# Substitutions in a nanobody modelled against an Achromobacter DUF4440 protein

The surface covered by the nanobody, on a DUF4440 domain-containing protein from Achromobacter, comprised a helical segment, the loop following it and neighbouring strands and turns. All structures and binding changes described here were computed, and none was checked by experiment.

Target sequence: MPDLSSHCQRLALDAHTRIEQWIGTPDAPDSQLADLLENFAPGFSMIAADGQRLSATALPALFASLRGARPGLKIDIDELAVLHADTASVLLSYRERHAWSAGATQRRATVLFTVQAGSQPKWAHLQETWA

Starting nanobody: QVQLQESGGGLVQAGGSLRLSCAASGSISSMDQLGWYRQAPGKQRELVAVIYRTRITYADSVKGRFTISRDNAKNTVYLQMDSLRPEDTAVYYCNAISEANGMLAYWGQGTQVTVSS

Predicted structure:
């Protein structure tokens, strides 16, 4: 059977590549937003780096506002680690660094992926902290 | 929810000056980024001038000619544009980003600047 932990690690990296393209490209097509939103479970929740709690219903407006907001953005993911895994879930941690022409940021994140039978794993909960 | 409204655009002769204003409906003092972008016909939106935290960044094409500033008491961001050239013709957009709310960006509707030769 495919290794769920490795699959979720690849999904985390792929999601950040899509986020980089979306925020970094002023005229990114709407289909890219739709594809990005497919990564999140319907019950997704998040604690943002400032402590704000967000739900899945906030994501479309949040990402739509960010289209091309930092042209040329580069996102680098490292320190990617599996903290826990079972047959239906994977808990990952990683460092996420952003750089663009006007600045740079860094955060550390913990993400829970969950999988329903016959489906691709989805982001279920994300917590970020400024680093 | 913050709304941004640009003003001060118009038609100007090459070598002339304009001052753009961006009025915010709420406080700008807590924003991590305030800036101006522009989009010329057939081109992608590009950075013109940004205040990020304490750093100011200008596009190379406008350095020495454009100056970004802010007035927190008036919740307003300005772009002083001097020595204007025809290639500065574009729609200019005001932008604000708060990193405190899960990285939420606000955009104005844009103001047209047209520089005739």
């Amino acid at each position: 059977m495919p290794d769920l932990s490795s699959h979720c690690q690849r999904l985390a990296l792929d999601a950040h590549t899509r986020i980089e393209q979306w925020i970094g490209t002023p005229d990114a097509p709407d289909s890219q937003l739709a594809d990005l939103l497919e990564n999140f479970a319907p019950g997704f929740s998040m604690i943002a780096a400032d402590g704000q709690r967000l739900s899945a219903t906030a994501l479309p407006a949040l990402f739509a506002s960010l289209r091309g907001a930092r042209p040329g953005l580069k996102i680098d993911i490292d320190e990617l680690a599996v903290l826990h895994a079972d047959t239906a879930s994977v808990l990952l941690s990683y460092r996420e660094r952003h750089a663009w022409s006007a600045g740079a940021t860094q955060r550390r994140a913990t993400v829970l992926f969950t999988v329903q039978a016959g489906s691709q794993p989805k982001w279920a909960h994300l917590q970020e902290t400024w680093a | 929810q913050v709304q941004l409204q640009e003003s001060g655009g118009g038609l100007v002769q090459a070598g002339g000056s304009l001052r753009l204003s961006c009025a915010a409906s709420g406080s700008i003092s807590s924003m991590d980024q305030l800036g101006w972008y522009r989009q010329a016909p057939g081109k992608q939106r590009e950075l013109v001038a940004v205040i990020y935290r304490t750093r100011i960044t200008y596009a190379d094409s406008v350095k020495g000619r454009f100056t970004i500033s802010r007035d927190n008491a008036k919740n307003t961001v300005y772009l002083q544009m001097d020595s204007l050239r025809p290639e500065d013709t574009a729609v200019y957009y005001c932008n604000a980003i708060s990193e405190a709310n899960g990285m939420l960006a606000y955009w104005g509707q844009g103001t047209q600047v047209t520089v005739s030769s």

Residues are numbered sequentially along each chain, not by an antibody scheme. Each step altered the template, meaning the best nanobody so far, and was compared with it.

## 1. Position 102

Changing Gly102 to Lys in CDR3 lowered computed binding sharply. Glycine had grazed target Ala48, Leu54 and Leu62. Lysine packed on Leu54, but nanobody Met103 lost its contact with target Arg70, suggesting that a long, charged side chain fitted this nonpolar patch poorly.

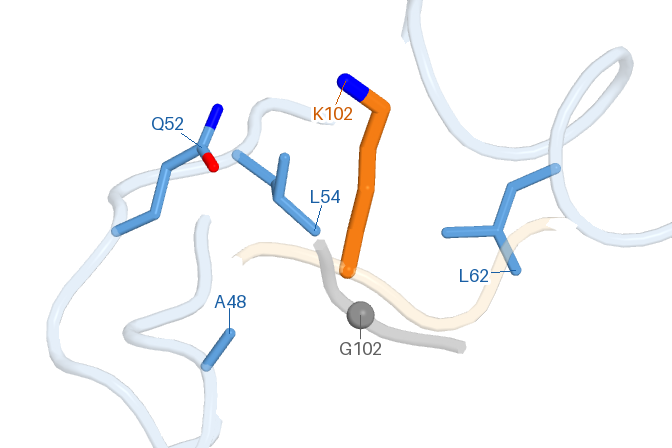
Gly102 to Lys near target Ala48, Leu54 and Leu62, with the old side chain gray, the new one orange and target residues blue. Throughout, dashed lines are the polar contacts of just the one model drawn; the text goes by what most predictions agree on, which may be fewer bonds.

## 2. Positions 55 and 101

With Arg55 to Asn in CDR2 and Asn101 to Gly in CDR3, the nanobody was predicted to bind more tightly and became the template. Residue 55 lost marginal contacts, while Gly101 kept the backbone hydrogen bond to target Asp50. Nanobody Gln33, Gln44 and Ile97 newly engaged target Arg70, Asp27 and Ala69, respectively. Neither substitution could be credited alone.

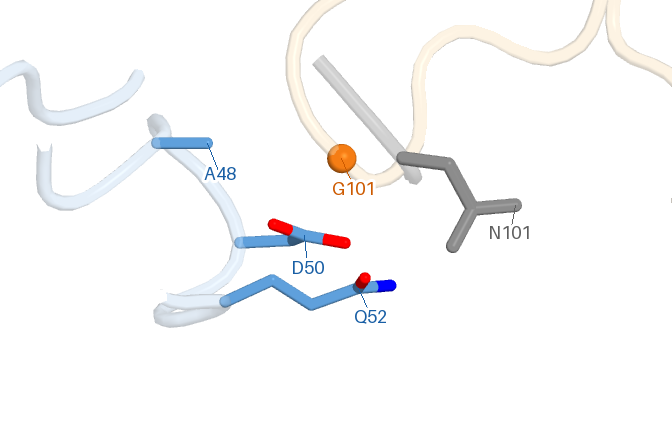
Asn101 to Gly near target Ala48, Asp50 and Gln52.

## 3. Positions 52, 57 and 105

The combination of Tyr52 to Arg, Thr57 to Ser and Ala105 to Lys scored far below the template. No reliable binding arrangement emerged. Tyr52 had lain against target Trp100, Ala102 and Gly103, Thr57 against Ala102, and Ala105 against Ser65. Lost aromatic packing or added positive charge may have been responsible.

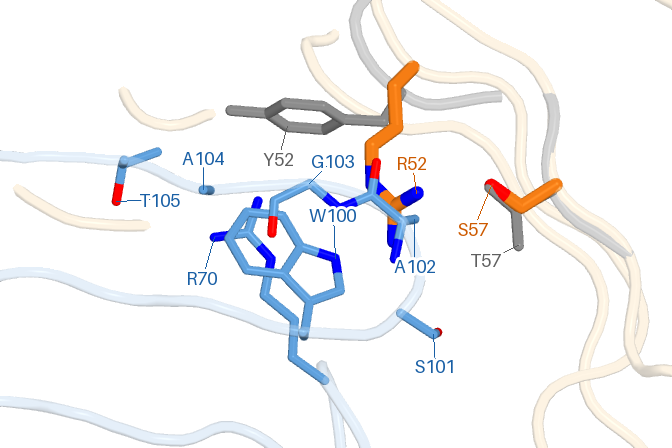
Tyr52 to Arg and Thr57 to Ser, overlaid on the template's pose, near target Trp100 and Ala102.

## 4. Position 99

Computed binding fell steeply when Glu99 was changed to Arg in CDR3. Packing on target Trp130 persisted, but the salt bridge to target Arg70 disappeared, probably giving way to repulsion. New contacts, including a bridge from nanobody Asp32 to Arg70, did not compensate.

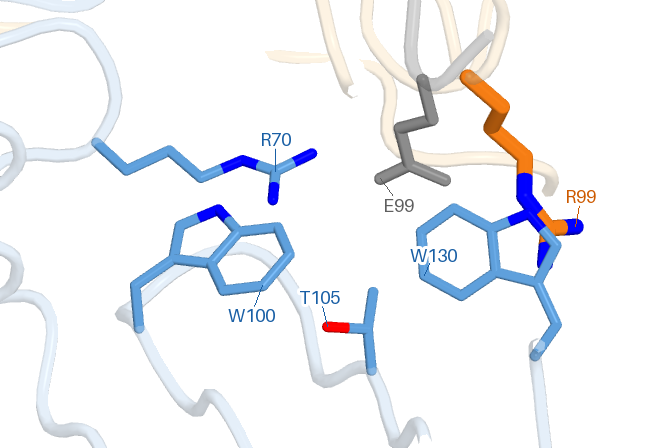
Glu99 to Arg near target Arg70 and Trp130.

## 5. Positions 101, 102 and 105

A variant carrying Gly101 to Asn, Gly102 to Phe and Ala105 to Val was predicted to bind much more weakly. Asn101 added packing on target Gln52, Phe102 reached Met46, Leu62, Phe63 and Leu66, and Val105 exchanged Ser65 for Leu66 and Ala69. Meanwhile, nanobody Gln33, Tyr37 and Ile97 lost contacts with target Ala69 or Arg70, as though the added bulk had displaced the binder.

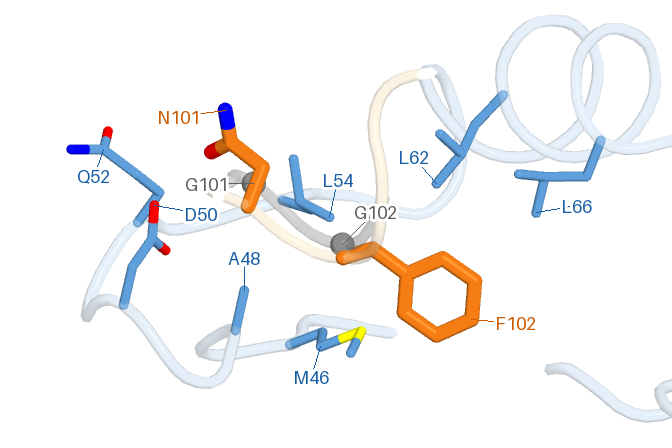
Gly102 to Phe and Gly101 to Asn near target Met46, Gln52, Leu62 and Leu66.

## 6. Positions 52 and 104

Tyr52 to Lys, together with Leu104 to Glu, sent computed binding far down. The complex could not be modelled with confidence. Charges had replaced the ring against target Trp100 and a leucine lightly touching target Leu62 and Ser65. As in step 3, losing Tyr52 was a plausible but unisolated cause.

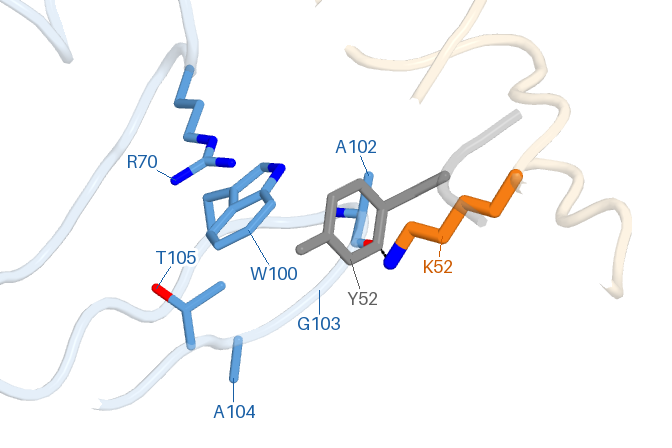
Tyr52 to Lys near target Trp100, Ala102 and Gly103.

## 7. Positions 55, 100 and 101

Asn55 to Arg, Ala100 to Ser and Gly101 to Tyr left predicted binding essentially unchanged, and the template was retained. Arg55 and Ser100 only brushed the target. Tyr101 kept the backbone bond to target Asp50 and packed on Gln52 and Leu54, so a ring could fit here, though without net benefit in this combination.

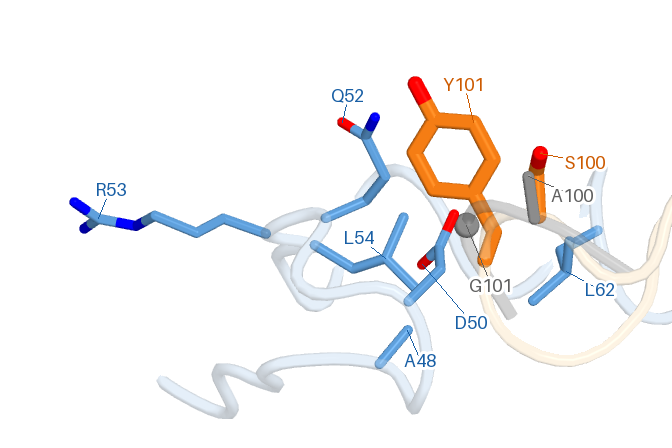
Gly101 to Tyr and Ala100 to Ser near target Asp50, Gln52 and Leu54.

## 8. Position 33

Gln33 to Glu in CDR1 raised computed binding and was carried forward. A hydrogen bond to target Arg70 became a salt bridge. Because the two side chains are similar in shape, the gain probably came from a second negative charge, alongside Glu99, facing this arginine.

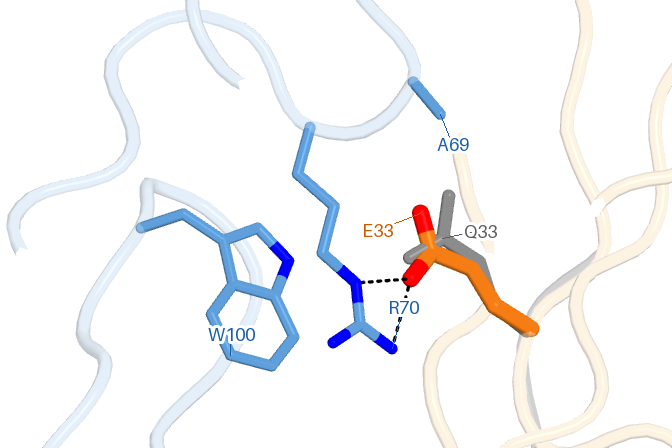
Gln33 to Glu near target Ala69, Arg70 and Trp100.

## 9. Positions 33 and 101

Reverting Glu33 to Gln while changing Gly101 to Val gave a variant that scored below the template. Gln33 hydrogen-bonded to target Arg70 and Trp100, but the salt bridge was gone. Val101 lost the backbone bond to target Asp50, although nanobody Ala100 formed one instead. Given step 8, the missing charge probably contributed.

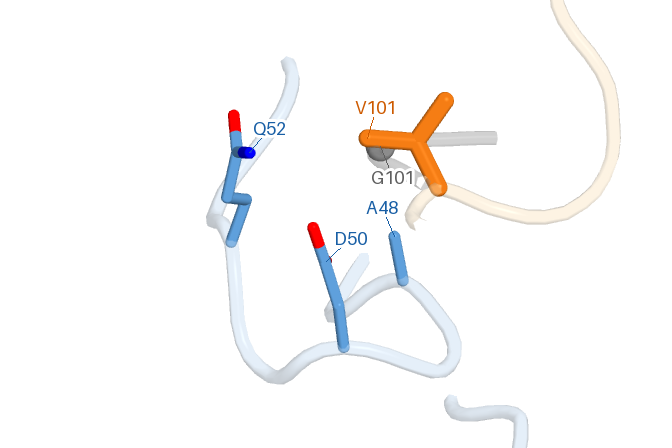
Gly101 to Val near target Ala48, Asp50 and Gln52.

## 10. Positions 31, 57 and 104

Met31 to Leu, Thr57 to Asp and Leu104 to Tyr together yielded a new template, predicted to bind more tightly. Residue 31 made no stable contact in either form. Asp57 hydrogen-bonded to target Ser101, where threonine had packed on Ala102. Tyr104 settled against target Leu62 and Ser65, which leucine had only skimmed, and nanobody Glu33 gained a bond to target Trp100. The individual contributions were not separated.

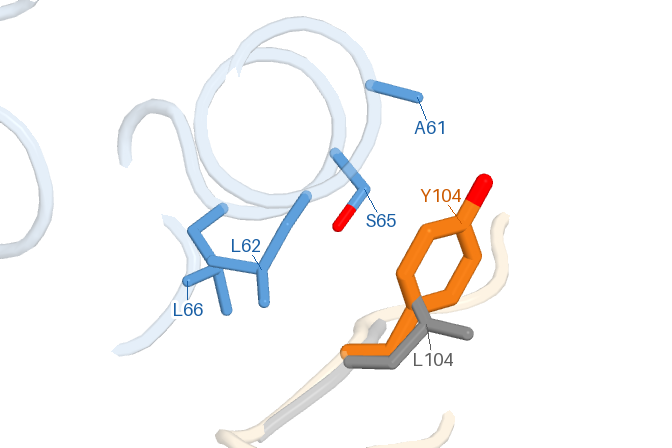
Leu104 to Tyr near target Ala61, Leu62, Ser65 and Leu66.

## 11. Positions 55, 97 and 103

After Asn55 to Lys, Ile97 to Trp and Met103 to Trp, computed binding dropped heavily. Lys55 lacked the hydrogen bond that Asn55 by then made to the backbone of target Ala102. Trp97 spread onto target Ile23 and Leu66, while Trp103 left Ile23 and Arg70 for a site including Met46, Phe63 and Glu128. Nanobody Ala105 lost its hold on target Ser65, suggesting that the rings distorted the fit.

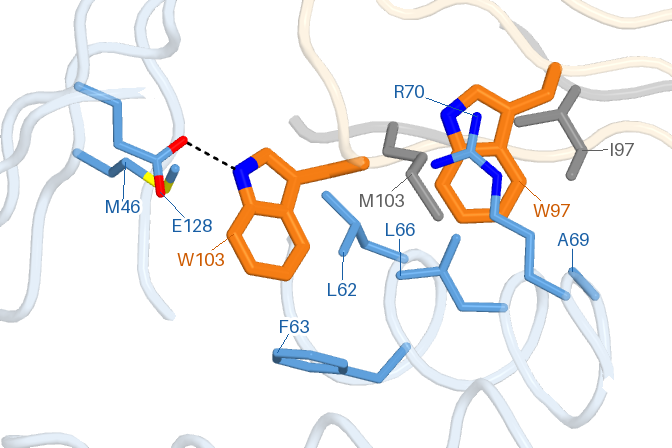
Met103 to Trp and Ile97 to Trp near target Met46, Phe63, Leu66 and Arg70.

## 12. Positions 55, 97 and 102

Weaker binding was predicted for Asn55 to His, Ile97 to Leu and Gly102 to Ser. Leu97 preserved packing on target Ala69 and Arg70, and Ser102, like glycine, made only glancing contacts. Hydrogen bonds from nanobody residues 55, 57 and 101 to target Ala102, Ser101 and Asp50 were lost, which may have outweighed new ones elsewhere.

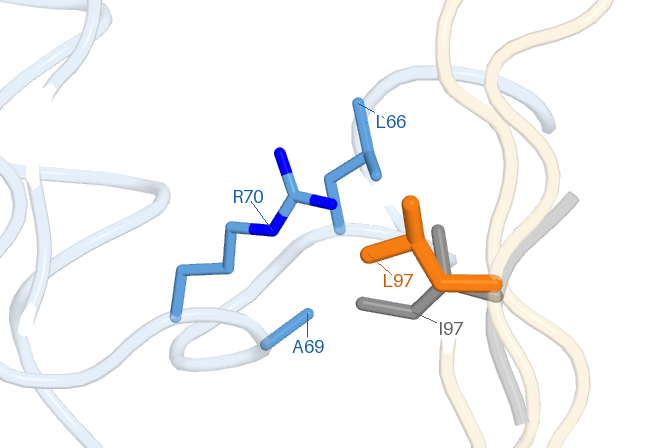
Ile97 to Leu near target Leu66, Ala69 and Arg70.

## 13. Position 99

Glu99 to Ile scored below the template. Isoleucine still packed on target Trp130 but could not pair with Arg70, and a bridge from nanobody Asp32 again failed to compensate. The penalty was milder than with arginine in step 4, consistent with losing attraction without adding repulsion.

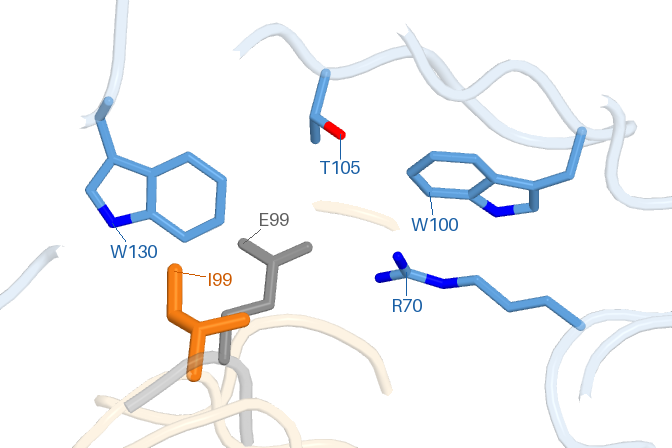
Glu99 to Ile near target Arg70 and Trp130.

## 14. Position 57

Computed binding held about level with Asp57 to Ser in CDR2, and the template stayed. Serine gave up the hydrogen bond to target Ser101 and packed on Ala102. That bond therefore seemed dispensable, pointing indirectly to Tyr104 as the likelier contributor in step 10.

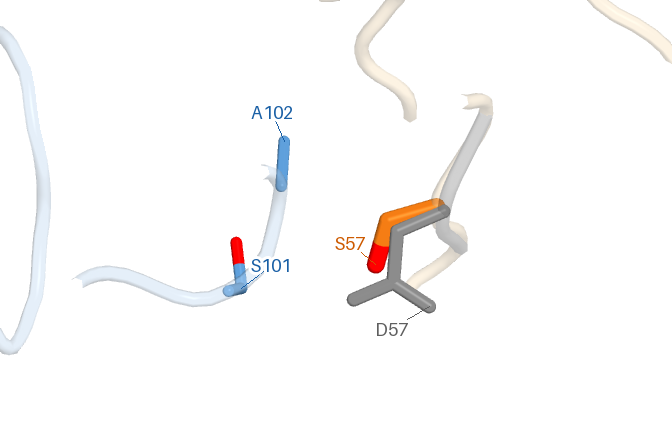
Asp57 to Ser near target Ser101 and Ala102.

## 15. Position 105

With Ala105 to His in CDR3, the nanobody was predicted to bind far more weakly. Histidine still hydrogen-bonded to target Ser65 and also reached Ala69, but nanobody Trp107 lost its contacts with both. The larger side chain apparently crowded out this framework residue.

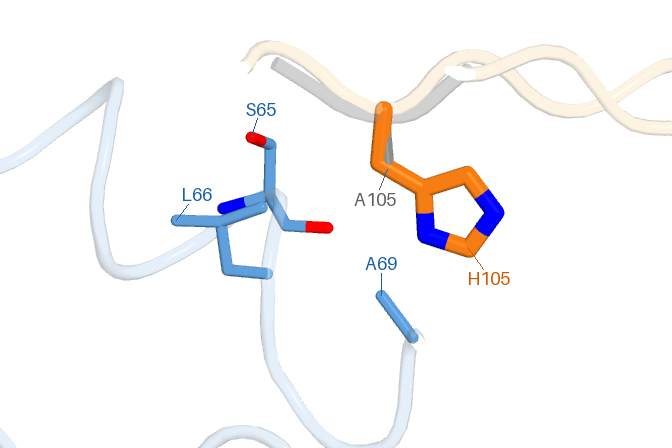
Ala105 to His near target Ser65, Leu66 and Ala69.

## 16. Position 33

Glu33 to Ile brought a large fall in computed binding. The modelling found no dependable placement for this variant. Isoleucine could supply neither the salt bridge to target Arg70 nor the hydrogen bond to Trp100, suggesting that this site needed a polar partner.

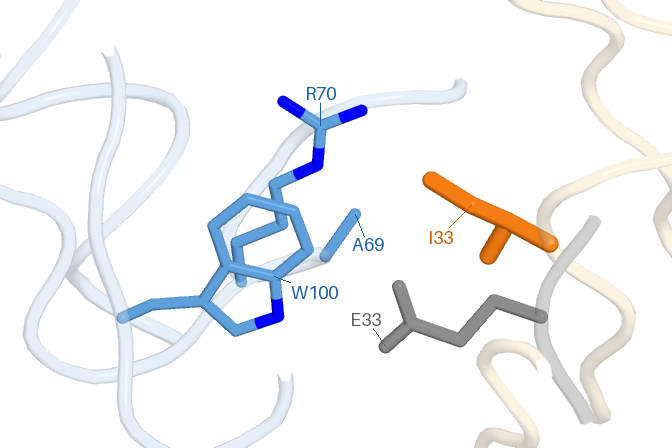
Glu33 to Ile near target Arg70 and Trp100.

## 17. Positions 97 and 101

Ile97 to Glu with Gly101 to His scored far below the template. Glu97 still packed on target Ala69 and formed a salt bridge with Arg70, while His101 kept the bond to Asp50 and added packing on Gln52. These contacts did not explain the loss, although crowding a third acid around Arg70 may have been costly.

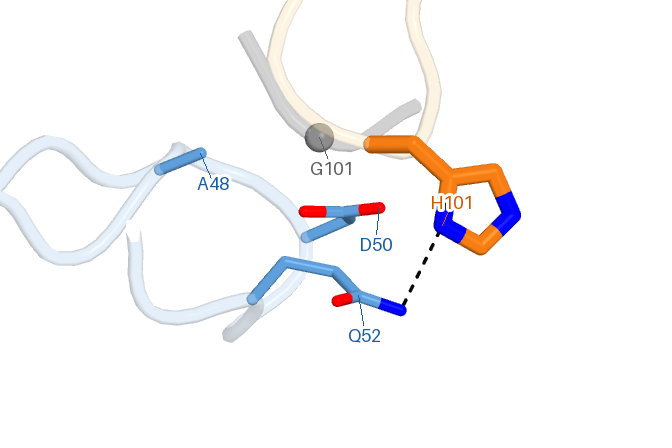
Gly101 to His near target Ala48, Asp50 and Gln52.

## The final design and what the predictions favored

The best design was the template from step 10, which had a confidently modelled interface and was predicted to bind far more tightly than the starting nanobody. It carried Met31 to Leu, Gln33 to Glu, Arg55 to Asn, Thr57 to Asp, Asn101 to Gly and Leu104 to Tyr.

Final nanobody: QVQLQESGGGLVQAGGSLRLSCAASGSISSLDELGWYRQAPGKQRELVAVIYRTNIDYADSVKGRFTISRDNAKNTVYLQMDSLRPEDTAVYYCNAISEAGGMYAYWGQGTQVTVSS

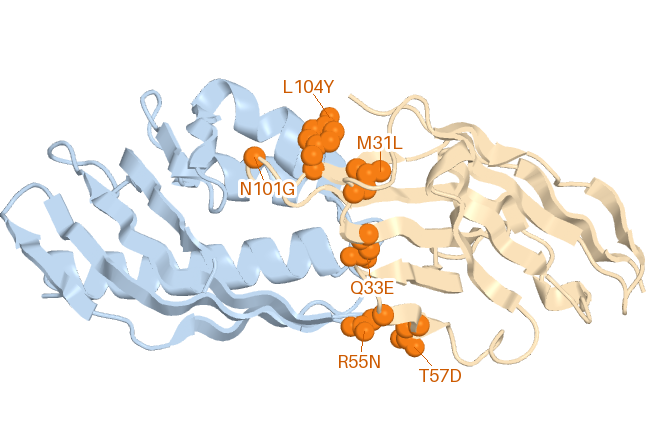
The whole final complex, with the target pale blue, the nanobody pale orange and side chains differing from the start as orange spheres.

The predictions most clearly favored glutamates at nanobody positions 33 and 99, both paired with target Arg70. Around them, the preferred interface had Ile97 against target Ala69, Met103 against Ile23 and Leu66, and aromatic rings at 52 and 104 against Trp100 and Leu62, though these preferences rested on combined substitutions. Framework Tyr37 and Trp107 bonded to the target backbone at Ala69 and Ser65.

The models also favored glycine at nanobody position 102 and alanine at 105, while 57 accepted aspartate or serine. They argued against removing either glutamate, placing positive charge at 99, or enlarging 102 and 105, even when the larger side chain gained contacts of its own.